Scientist: The target is the protein component of ribonuclease P from Gammaproteobacteria. The site spans several strands and the helices and loops beside them.

Target sequence: MNHYGFPRQVRLLSAEDYRNVFNDVTCKVSNRHILFLARESNTQQARVGLVVAKKNVRKAVERNRFKRLVRESFRLHQHTIEPLDIVVLSRLGVSDLDNQTIIKQLDNLWQRLNKRAIDNKLKSSSKPHQADHQQKVKNNG

Starting 84-residue minibinder: MDKTDEYLEIMKEASKELNPAMLDLIEVIAVRMGDELEELIKLAKESEEAFLKRAKEVFYKYLKEVEFDGVSSEEIIEYVKKND

Colleague: All the structures and binding effects here are computed, not measured.

Scientist: Can you tell me whether F68W improves or worsens binding?

Colleague: It improves predicted binding and becomes the current lead. On the binder's strand, Phe68 rests against target Tyr18 and Val51. Tryptophan keeps both and also reaches target Phe22, probably burying more nonpolar surface.

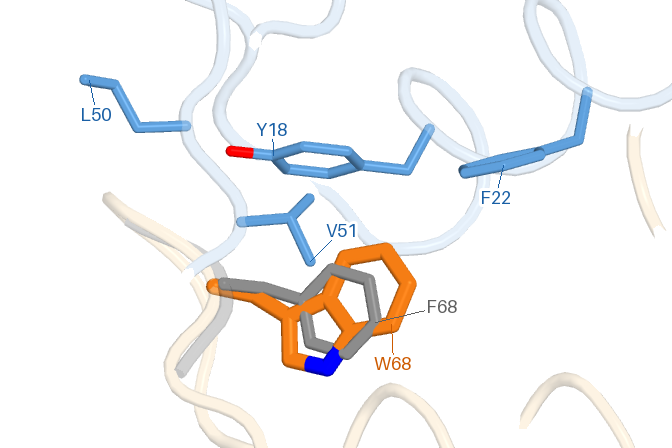
F68W beside target Tyr18, Phe22 and Val51, with the old side chain gray, the new orange and target residues blue. Only one of the repeated predictions is pictured each time, with dashes for its possible hydrogen bonds; the text follows the consensus of the predictions, so the two can differ.

Scientist: With P20K, is binding tightened or loosened?

Colleague: Seemingly neither, as modelled, so proline stays. Pro20, in the binder's second helix, has no steady target contact, and lysine merely brings a like charge near target Lys28.

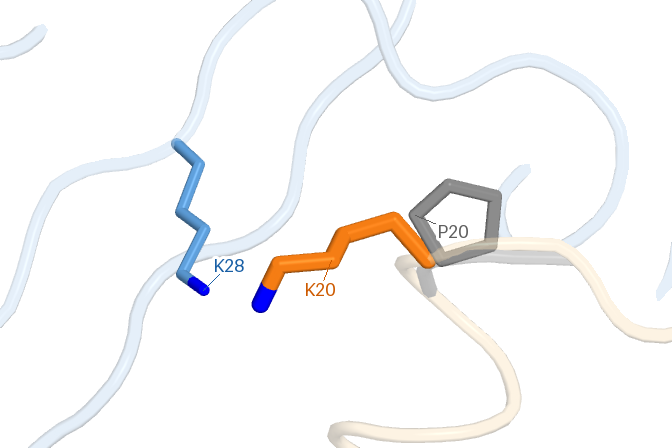
P20K beside target Lys28.

Scientist: What consequence does D69S/I76E have?

Colleague: Predicted binding becomes far weaker, with no reliable placement. The binder's loop residue Asp69 normally forms salt bridges with target Arg11 and Arg71, plus backbone hydrogen bonds to Tyr18 and Leu50. Binder Ile76, in the fifth helix, covers target Ala15 and Tyr18. Either swap could be responsible.

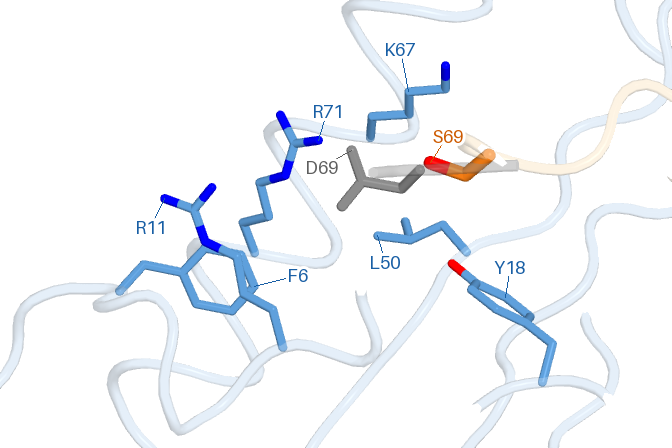
D69S beside target Arg11, Tyr18, Leu50 and Arg71.

Scientist: Can the E67M design out-bind the current lead?

Colleague: No, it is predicted to fall short. Methionine keeps the strand's backbone pairing with target Val52 and touches Leu50, but gives up glutamate's salt bridges to target Arg63 and Lys67. Binder Asp69 also trades target Arg11 for Lys67. Packing apparently cannot replace the charge.

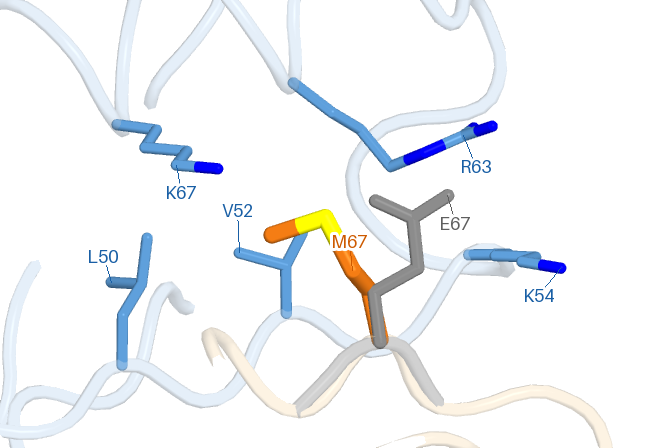
E67M beside target Val52, Arg63 and Lys67.

Scientist: Does E27D/D69N undermine what the current lead does well?

Colleague: Yes, severely in the prediction, which finds no dependable binding arrangement. One swap shortens Glu27, the second helix's link to target Arg91; the other removes the charge facing target Arg11 and Arg71. Their effects cannot be separated.

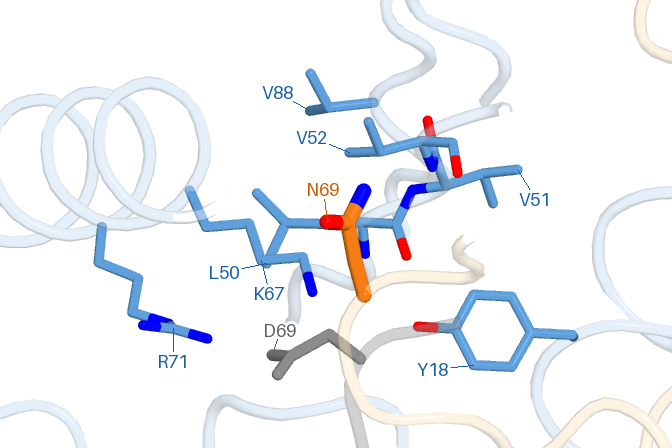
D69N laid onto the earlier pose, near target Tyr18, Lys67 and Arg71.

Scientist: Does A21K/L25K improve or worsen binding?

Colleague: It greatly worsens predicted binding. Both second-helix residues normally sit against target Phe22, with the alanine also meeting Val25. The binder shifts, and the lysines only graze target Asn23. This nonpolar patch probably accommodates charge poorly.

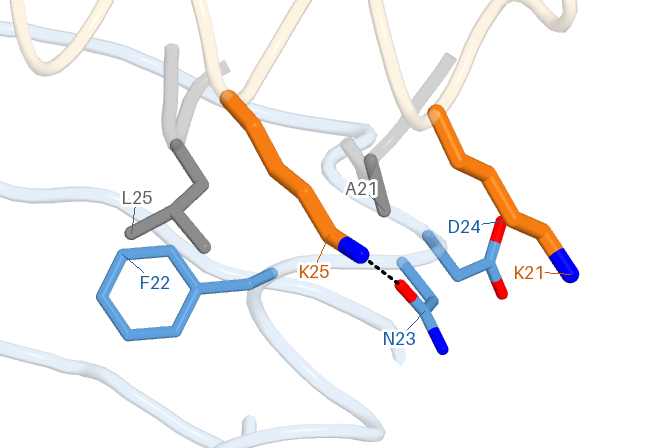
A21K/L25K near target Phe22 and Asn23, with the old binder laid onto the new pose.

Scientist: With N19D/R32D, is binding tightened or loosened?

Colleague: Loosened, by the look of the prediction. Both sit in binder loops. Position 19 exchanges a hydrogen bond to target Phe22's backbone for a salt bridge with target Arg19. Position 32 keeps its bond to target Lys55 but loses Leu92. The second helix also sheds some packing, which may contribute.

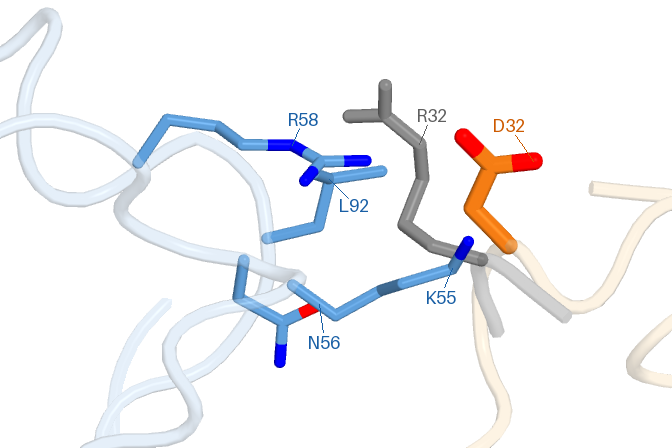
R32D beside target Lys55, Arg58 and Leu92.

Scientist: What does E67Y do to binding?

Colleague: Computed binding becomes weaker. Tyrosine preserves the backbone pairing with target Val52 and hydrogen-bonds to target Lys67, but both salt bridges vanish. As with methionine, this suggests the basic patch prefers an acidic partner.

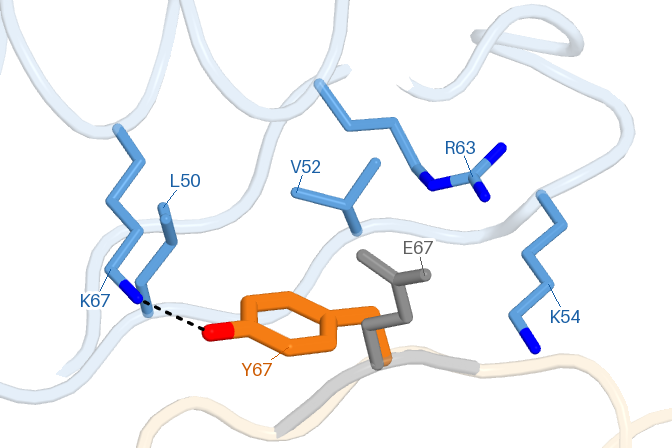
E67Y beside target Val52, Arg63 and Lys67.

Scientist: Can L25R out-bind the current lead?

Colleague: No, it is predicted to fall far short, and cannot be placed with confidence. Leucine lies against target Phe22, so arginine presumably forces a long, charged side chain into a hydrophobic contact.

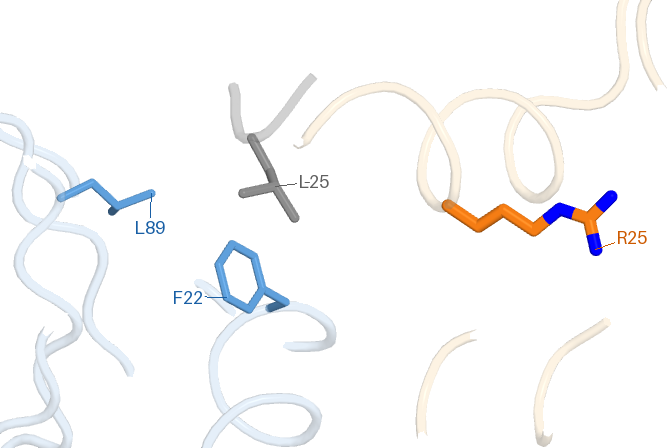
L25R laid onto the earlier pose, near target Phe22 and Leu89.

Scientist: Does N19L undermine the current lead?

Colleague: Yes, expected binding drops sharply. Leucine touches target Asn23, but its side chain cannot make asparagine's hydrogen bond to the Phe22 backbone. Binder Ala21 loses target Val25, and binder Met22 loses target Phe22. The same losses accompany N19D/R32D, so asparagine may help seat the second helix.

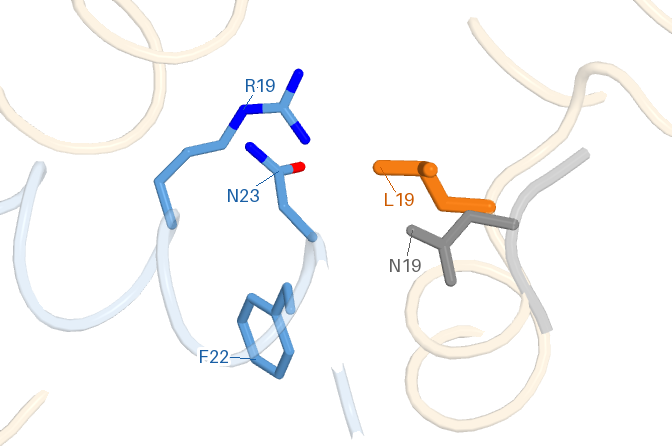
N19L beside target Arg19, Phe22 and Asn23.

Scientist: Is binding better or worse with A21E/E65Q?

Colleague: Far worse in the prediction, with no trustworthy pose. Glutamate at binder position 21 may crowd target Phe22 and Val25. Binder Glu65, in the fourth helix, bonds to target Lys54 through its backbone, which glutamine could also do, but neither swap is isolated.

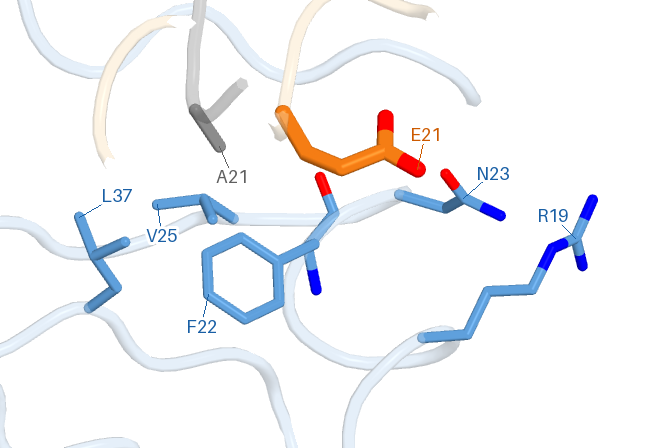
A21E laid onto the earlier pose, near target Phe22 and Val25.

Scientist: Does E27K tighten or loosen binding?

Colleague: It tightens modelled binding and joins F68W in the current lead. A salt bridge to target Arg91 gives way to neighboring like charges, while binder Asp24 gains contact with target Leu35. These contacts do not readily explain the gain.

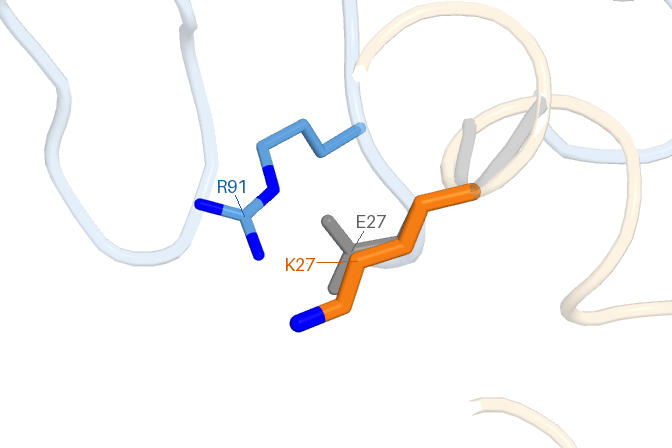
E27K beside target Arg91.

Scientist: What follows from R32Q/W68F?

Colleague: Predicted binding becomes much weaker. Glutamine still touches target Lys55 but loses the hydrogen bond to it and the contact with Leu92. Binder Val28 loses its backbone bond to target Asn56. Phenylalanine keeps tryptophan's partners here, though either swap may contribute.

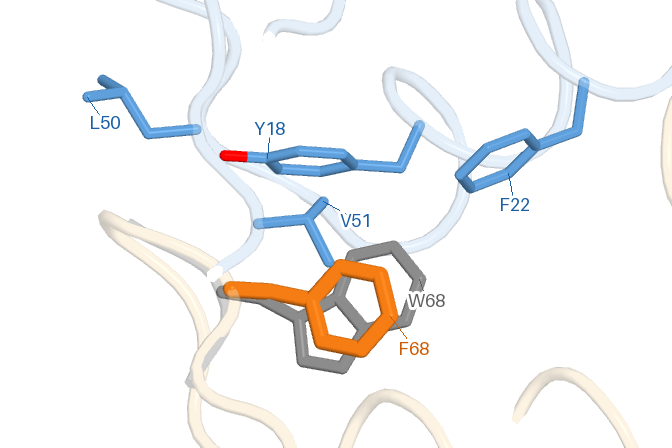
W68F beside target Tyr18, Phe22 and Val51.

Scientist: Can T4I/S15K out-bind the current lead?

Colleague: Yes, it is predicted to, and both swaps carry forward. Neither position, in the binder's first helix and a loop respectively, steadily touches the target before or after. Binder Val28 gains target Leu89 and binder Glu65 gains target Lys55, while binder Asp24 and Arg32 lose some packing. Any effect seems indirect.

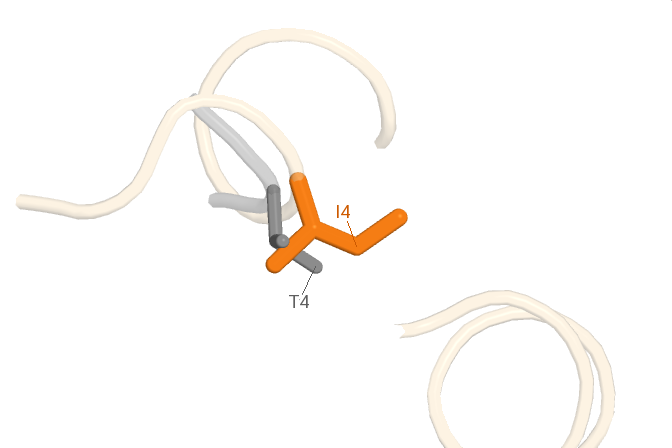
T4I, with no target residue close enough to draw.

Scientist: Does M22N/D69A undermine that design?

Colleague: Yes, heavily in the prediction, leaving no convincing pose. Binder Met22, in the second helix, normally lies against target Phe22, and alanine at 69 cannot form salt bridges with target Arg11 and Arg71. Either loss could matter.

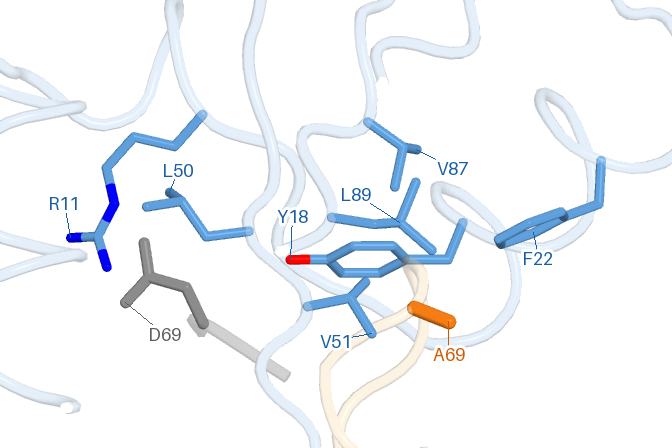
D69A laid onto the earlier pose, near target Arg11, Tyr18 and Leu50.

Scientist: Does W68F alone improve or worsen binding?

Colleague: It worsens predicted binding greatly. The smaller ring keeps target Tyr18 and Val51 but loses Phe22, and binder Val28 and Arg32 lose target Leu89 and Leu92. Phenylalanine does reach Phe22 in R32Q/W68F, so tryptophan may simply fill this space more fully.

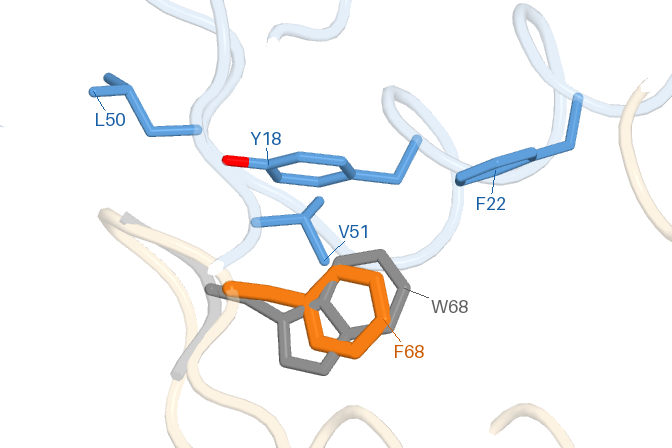
W68F beside target Tyr18, Phe22 and Val51.

Scientist: With N83Q, is binding tighter or looser?

Colleague: Seemingly neither, as computed, so asparagine stays. It has no steady contact from the binder's fifth helix; the longer glutamine reaches target Arg19 without evident benefit.

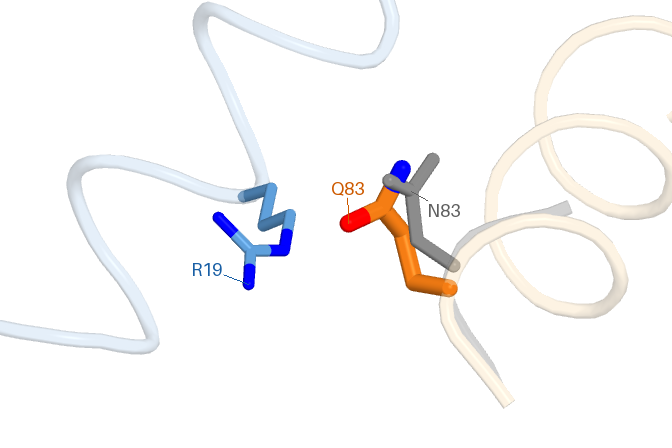
N83Q beside target Arg19.

Scientist: What consequence does R32N have?

Colleague: Expected binding becomes far weaker. Asparagine touches target Ala53 and hydrogen-bonds to Asn56, but abandons Leu92. The aspartate and glutamine designs lose that contact too, suggesting arginine's reach matters.

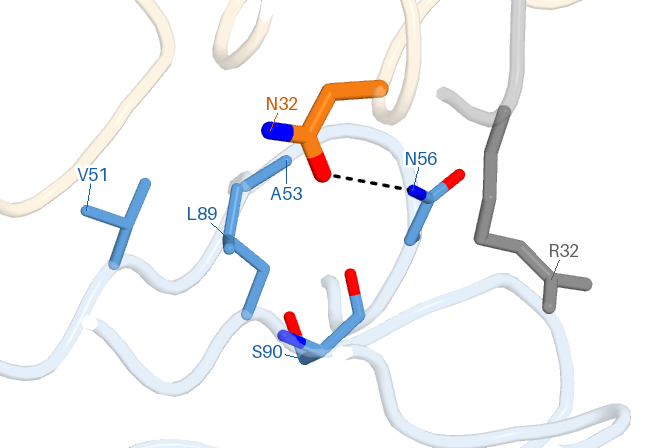
R32N near target Ala53 and Asn56, with the old binder laid onto the new pose.

Scientist: Which design is best overall?

Colleague: T4I/S15K/E27K/F68W, with a confidently modelled interface and far better predicted binding than the start.

Final sequence: MDKIDEYLEIMKEAKKELNPAMLDLIKVIAVRMGDELEELIKLAKESEEAFLKRAKEVFYKYLKEVEWDGVSSEEIIEYVKKND

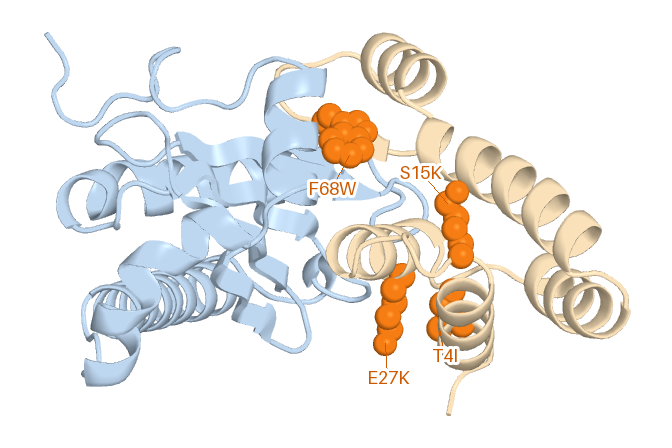
The final complex, with the target pale blue, the binder pale orange and side chains that differ from the start as orange spheres.

Scientist: So what does this target want from a binder?

Colleague: The predictions favor a binder strand paired with target Val52, carrying a large aromatic, Trp68, against target Tyr18, Phe22 and Val51. Acids flank it: Glu67 for target Arg63 and Lys67, and probably Asp69 for target Arg11 and Arg71, although Asp69 only ever changes alongside another residue.

They also favor a small Ala21 and a hydrophobic Leu25 on the binder facing target Phe22, a hydrogen-bonding Asn19 nearby, and a long Arg32 reaching target Leu92. Lysine beats glutamate at binder position 27, so not every salt bridge deserves keeping. Avoid putting charge against the Phe22 patch, neutralizing the two flanking acids, or shrinking binder positions 32 and 68.